# Fitting a nanobody to a bacterial coiled-coil protein

How can a binder grip a helical surface where an aromatic ring and small alanines lie among charged and polar side chains? It has to cover the greasy parts while leaving the polar groups with partners or access to water. Here the target is a bacterial coiled coil domain-containing protein, and the binder is a nanobody (VHH). All structures and outcomes below are computed predictions, not measurements.

Target sequence: MDKRTEFVEKLSAQMVEWDVQIEQLRDKAEASSAEEKFDYAQTIDALQLKRDQAAKKLQGIAMASEDEWKDMKDGAEQIWSEVKTFFRETIVKTQ

Starting nanobody: QVQLQESGGGLVQAGGSLRLSCAASGNIALILSVGWYRQAPGKEREFVAAITVSGRIFYADSVKGRFTISRDNAKNTVYLQMNSLKPEDTAVYYCASYWHKYWGQGTQVTVSS

Residues are numbered sequentially along each chain, not by an antibody scheme. A script chooses the replacements, always in the nanobody, and each design is compared with the baseline, the best design so far.

## Design 1

Problem: What does S33Y+V34L+I51V do to the starting nanobody?

Solution: The modelled interface deteriorates sharply, and no reliable binding pose emerges. In the baseline, CDR1 residue S33 rests against target F38 and Q42, while V34 and CDR2 residue I51 only graze F38. Tyrosine may be too large for the space serine occupies, but any of the replacements could contribute.

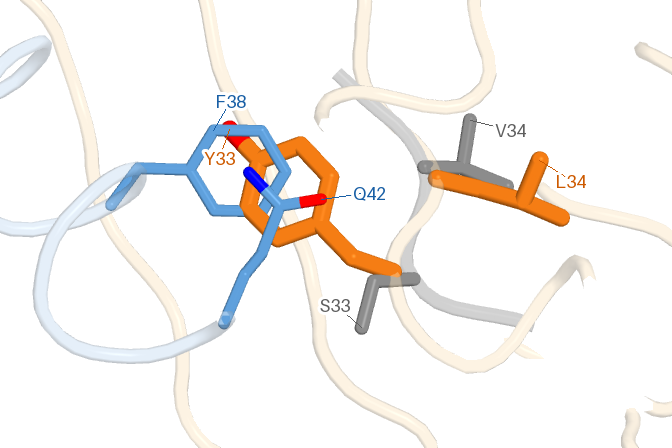
S33Y and V34L laid onto the earlier pose near target F38 and Q42, with old side chains gray, new ones orange and target residues blue. In every panel, a dashed line is a polar contact in that particular model; the text counts only contacts that most of the models share.

## Design 2

Problem: How does A50S+Y98L, in CDR2 and CDR3, fare?

Solution: The modelled interface deteriorates. Binder position 50 still lies against target F38, and 98 still only brushes target Q42. Elsewhere, binder V53 leaves target D45, and binder R56 approaches the like charge of target R26. A hydroxyl may suit the phenyl ring less well than alanine's methyl does, though its effect cannot be separated from Y98L.

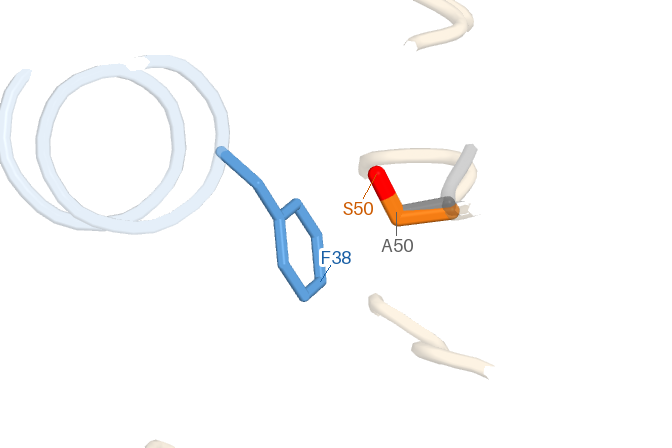
A50S beside target F38.

## Design 3

Problem: What follows from V34N+W99L, in CDR1 and CDR3?

Solution: The modelled interface deteriorates severely, leaving no dependable pose. Binder W99 normally covers target Q42, T43 and A46, hydrogen bonding to T43 and making a backbone hydrogen bond with Q42. Leucine has neither the broad ring nor its NH donor. That loss is the likelier cause, although V34N might also disturb the nanobody's fold.

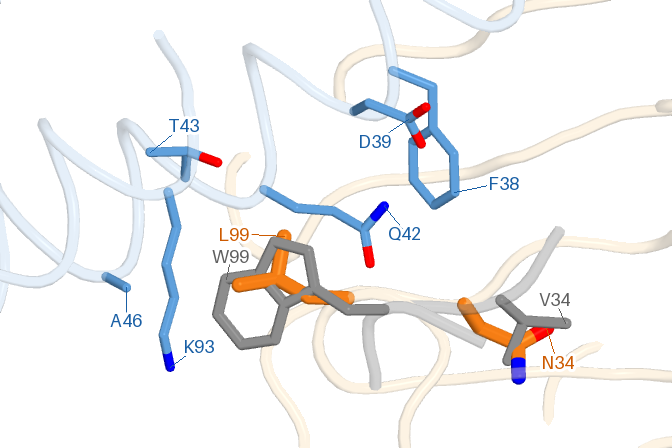
W99L and V34N, with target F38, D39, Q42, T43, A46 and K93.

## Design 4

Problem: What is the effect of L32I+H100R, also in CDR1 and CDR3?

Solution: The modelled interface improves, and this design becomes the baseline. Binder H100 hardly reaches target D39, whereas the longer, positively charged arginine forms a salt bridge with it. Binder T52 also gains contact with target A41, and W99 with target K93, while V53 slips off target D45. Position 32 has no steady contact in either form, so the salt bridge is the natural explanation, though it is not tested alone.

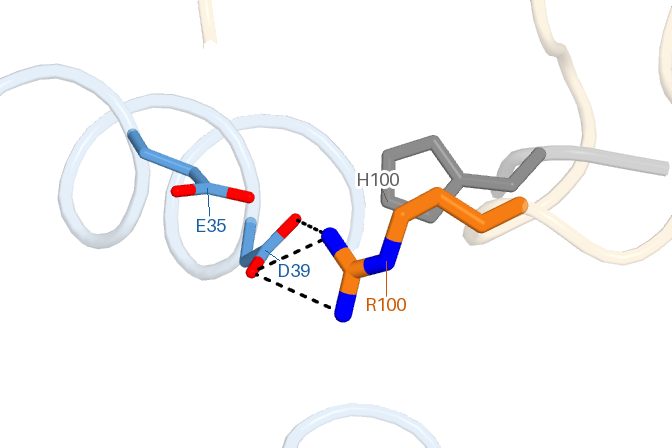
H100R with target E35 and D39.

## Design 5

Problem: How does the new baseline respond to S33F+T52H, in CDR1 and CDR2?

Solution: The modelled interface deteriorates badly. Binder F33 spreads across target F38, A41, Q42 and D45, but H52 gives up threonine's packing on F38 and A41 and its hydrogen bond to D45. Binder S54 loses its hydrogen bonds to D45 too, and W99 its packing on target T43. The added bulk seems to displace CDR2, so one residue touches more while its neighbours touch less.

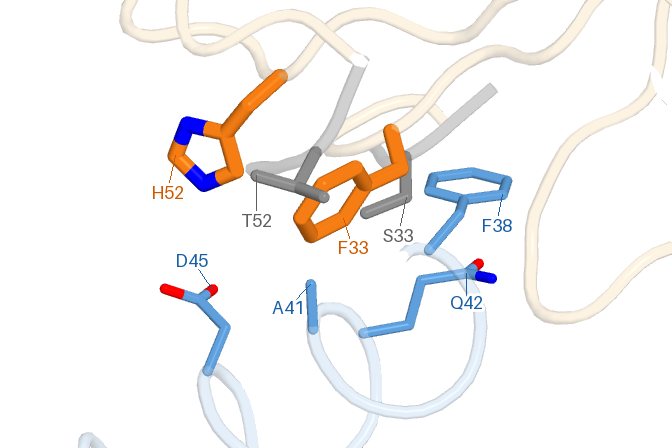
S33F and T52H among target F38, A41, Q42 and D45.

## Design 6

Problem: What happens with S54N+F58I in CDR2, joined by R100Y in CDR3?

Solution: A large deterioration of the modelled interface results. Binder Y100 hydrogen bonds to target D39 but cannot pair charges with it. N54 keeps a hydrogen bond to target D45 while losing the backbone one, and I58 exchanges target A41 for A34. Binder W99 also withdraws from target T43 and K93. With several anchors altered together, no single replacement can be blamed.

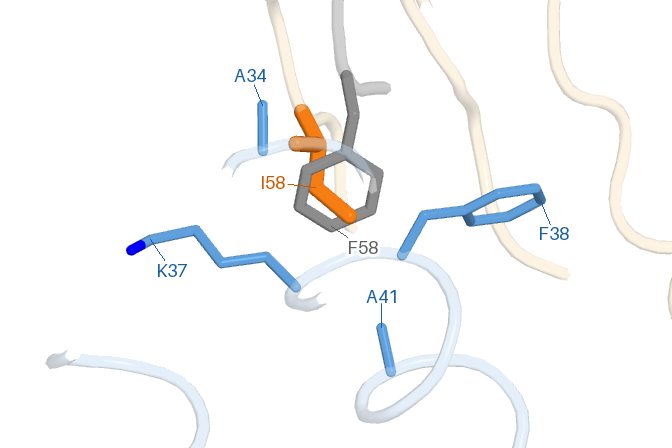
F58I with target A34, K37, F38 and A41.

## Design 7

Problem: What comes of S33G+R56I, in CDR1 and CDR2?

Solution: The modelled interface is about unchanged, so the baseline stays. Glycine gives up most of serine's contact with target F38 and Q42, and I56 loses arginine's faint touch on target A41. Binder S54 and W99 lose backbone hydrogen bonds, but I32 settles on target Q42 and Y98 on target K93. These gains may offset the losses.

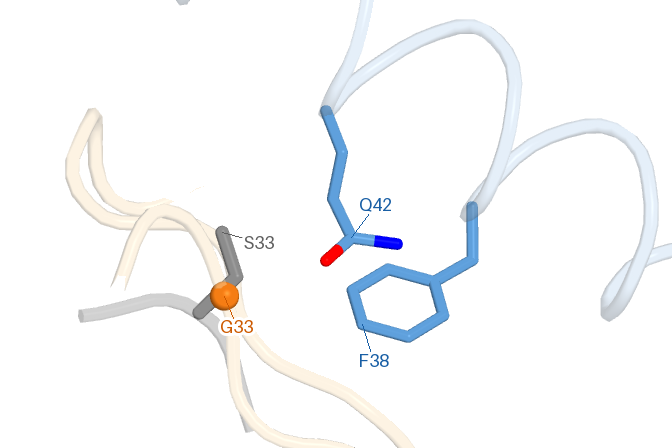
S33G beside target F38 and Q42.

## Design 8

Problem: Does L30S+V34T, within CDR1, make a difference?

Solution: The modelled interface holds roughly level, and the baseline is kept. Binder position 30 has no lasting target contact before or after, and T34 skims target F38 as valine does. Threonine shares valine's branched shape, which may explain why it is tolerated when the designs carrying leucine or asparagine here lose their pose.

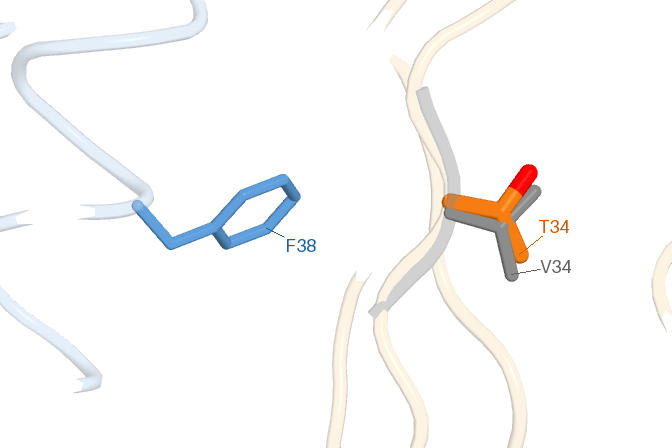
V34T near target F38.

## Design 9

Problem: Where does G35D+F58L, in CDR1 and CDR2, lead?

Solution: The modelled interface deteriorates drastically, with no trustworthy pose. In the baseline, binder G35 sits at the edge of target F38, and F58 covers target K37, F38 and A41. Aspartate would put bulk and charge near the target's ring, where glycine has no side chain at all. Leucine meanwhile removes the binder's flat aromatic face, so either replacement could hurt.

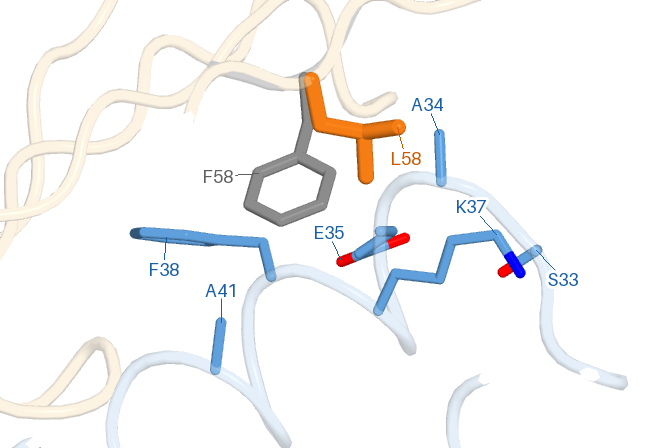
F58L laid onto the earlier pose, with target S33, A34, E35, K37, F38 and A41.

## Design 10

Problem: How does F58V+Y98R, in CDR2 and CDR3, compare with the baseline?

Solution: The modelled interface deteriorates. Binder V58 touches target A34, K37 and F38 but misses A41, while R98 presses on target Q42. New hydrogen bonds join binder S33 to Q42 and framework Y37 to target E35. However, S33 loses its packing and W99 its hydrogen bond to target T43. The new polar contacts apparently fail to repay these losses.

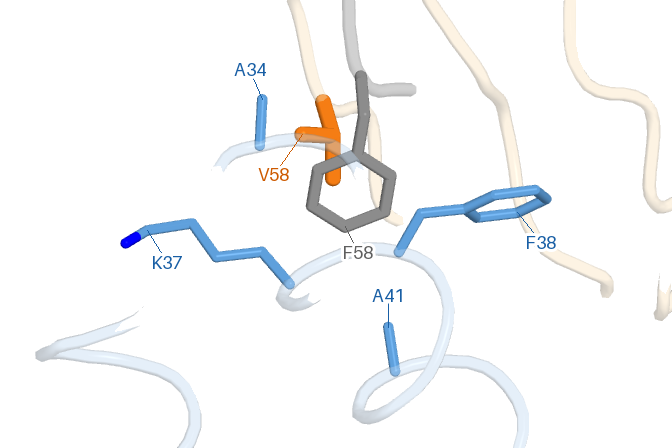
F58V with target A34, K37, F38 and A41.

## Design 11

Problem: What does the CDR2 pair S54D+F58L do?

Solution: Here the modelled interface deteriorates. Binder S54 hydrogen bonds to target D45, whereas D54 puts a negative charge beside that carboxylate, where repulsion is expected. Binder T52 also loses its hold on D45 and target A41, and L58 no longer reaches A41. Because a pose survives with F58L here, G35D probably contributes to the collapse in design 9.

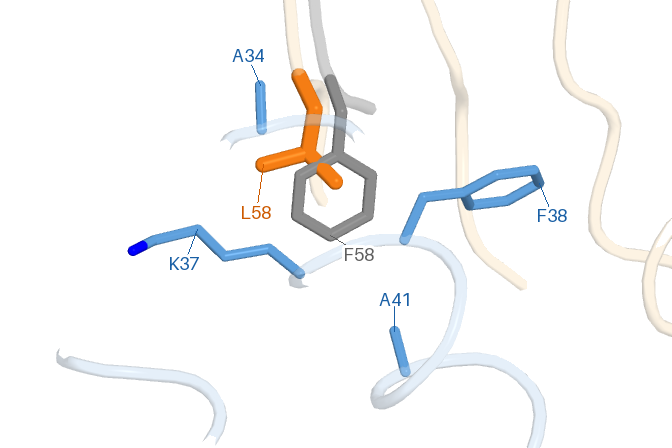
F58L with target A34, K37, F38 and A41.

## Design 12

Problem: What results from S33G+I57K, in CDR1 and CDR2?

Solution: There is little change in the modelled interface, and neither replacement is kept. Binder position 57 makes no steady target contact as either residue. G33 again recedes from target F38 and Q42, and W99 loses its backbone hydrogen bond to Q42. Binder I32 moves onto target Q42 and A46, and V53 onto D45, perhaps compensating. Position 33 seems to tolerate shrinking better than growing.

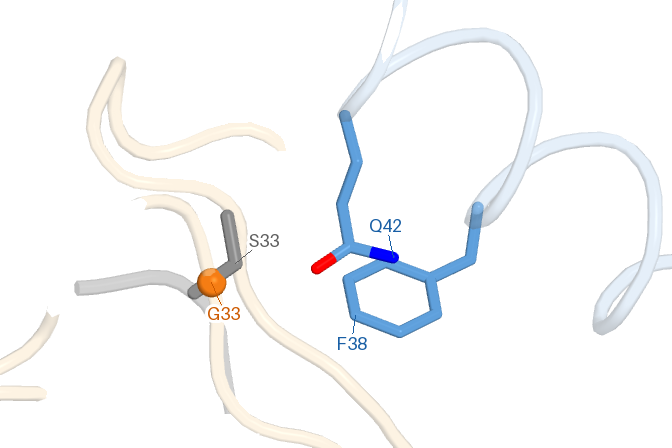
S33G with target F38 and Q42.

## Design 13

Problem: What happens when Y98N in CDR3 accompanies the pair from design 8, giving L30S+V34T+Y98N?

Solution: The modelled interface improves, and all three replacements enter the baseline. Since L30S+V34T alone is neutral, Y98N appears decisive, at least in this combination. Yet N98, like tyrosine, only brushes target Q42. The gains arise in CDR1, where I32 meets target Q42 and A46 and S33 hydrogen bonds to Q42. The effect is probably indirect, and size alone is an unconvincing explanation, since the design with leucine at 98 fares poorly.

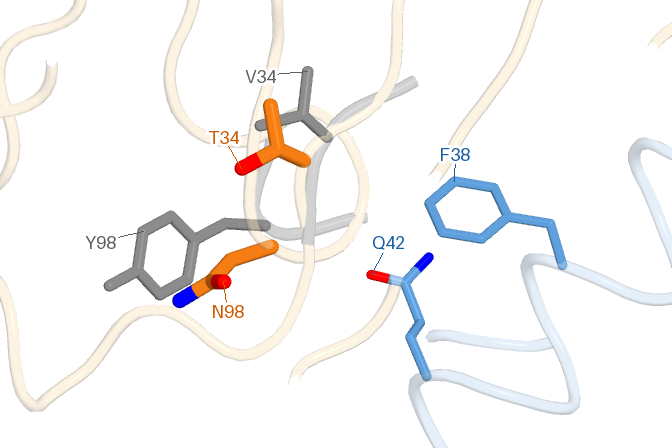
Y98N and V34T near target F38 and Q42.

## Design 14

Problem: How does S54T+R56S in CDR2 fare?

Solution: The modelled interface deteriorates. Binder T54 still hydrogen bonds to target D45 and now packs against it, but the backbone hydrogen bond disappears, as does V53's contact with D45. S56 loses only a marginal touch on target A41. As R56I is tolerated in design 7, threonine's extra methyl is the likelier culprit, perhaps by shifting the loop.

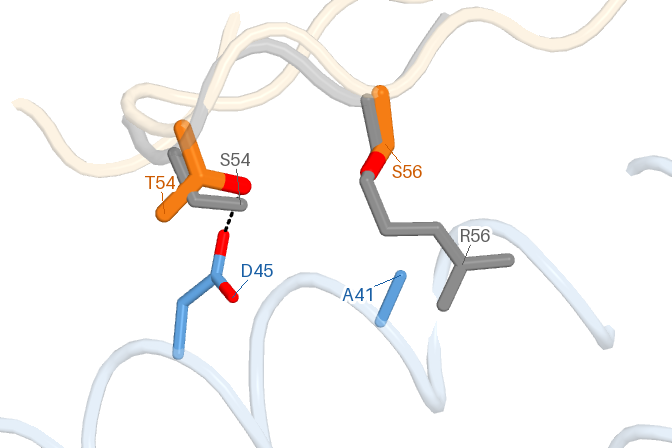
S54T and R56S with target A41 and D45.

## Design 15

Problem: What is the effect of T52V+V53W in CDR2?

Solution: The modelled interface improves, making this the baseline. Binder V52 gives up threonine's hydrogen bond to target D45 but, being similar in shape, packs against F38, A41, Q42 and D45. W53 reaches target L49 and makes a backbone hydrogen bond with D45, while binder I32 shifts from Q42 to D45. Wider hydrophobic coverage with D45 still partnered plausibly explains the gain, though the two replacements are not tested separately.

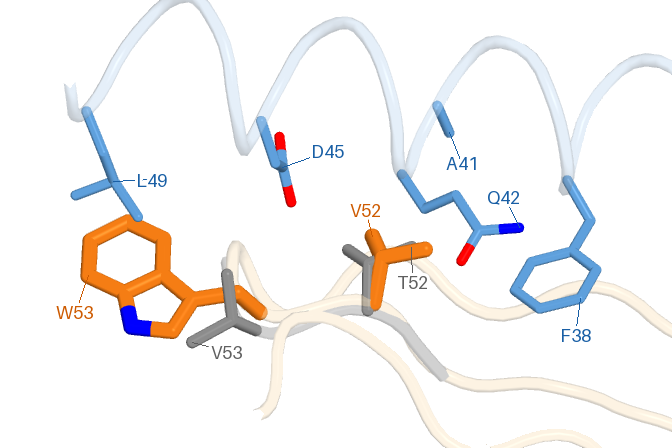
T52V and V53W with target F38, A41, Q42, D45 and L49.

## Design 16

Problem: What does S33N+F58W, in CDR1 and CDR2, do to this baseline?

Solution: The modelled interface deteriorates steeply. Binder W58 keeps phenylalanine's contacts and adds target A34, but N33 loses both target F38 and the hydrogen bond to Q42. Binder I32 leaves target D45 and A46, and V52 leaves Q42. Either larger side chain may be prying the loops away from the helix.

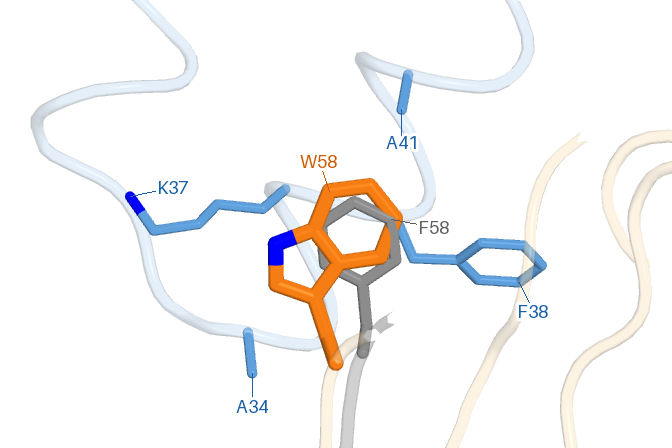
F58W with target A34, K37, F38 and A41.

## What the target wants

Design 15 is the best overall, carrying L30S+L32I+V34T+T52V+V53W+Y98N+H100R. Its modelled interface is greatly improved over the start and is predicted with confidence.

Final nanobody: QVQLQESGGGLVQAGGSLRLSCAASGNIASIISTGWYRQAPGKEREFVAAIVWSGRIFYADSVKGRFTISRDNAKNTVYLQMNSLKPEDTAVYYCASNWRKYWGQGTQVTVSS

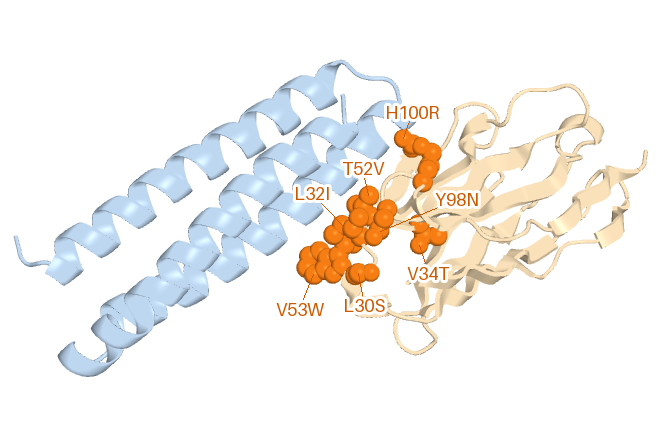
The whole final complex, with the target pale blue, the binder pale orange and side chains that differ from the start as orange spheres.

The predictions favor a close hydrophobic fit around target F38, supplied by binder framework F47, a small A50, a branched V52 and an aromatic F58. Binder S33 fits between F38 and target Q42, hydrogen bonding to the latter. W99 spans target Q42, T43, A46, T90 and K93, while I32 covers D45 and A46 and W53 extends the contact to L49.

For the target's acids, the predictions favor complementary partners: arginine at binder position 100 for D39, and serine at 54, helped by a backbone hydrogen bond from W53, for D45. Asparagine is favored at 98, apparently through its effect on neighbours.

They disfavor anything larger than serine at binder position 33, histidine at 52, aspartate at 35 or 54, and the loss of W99. Every design that replaces S54 or F58 also deteriorates. These warnings all come from combined replacements, so they are firmest where the pattern recurs, at binder positions 33, 54 and 58.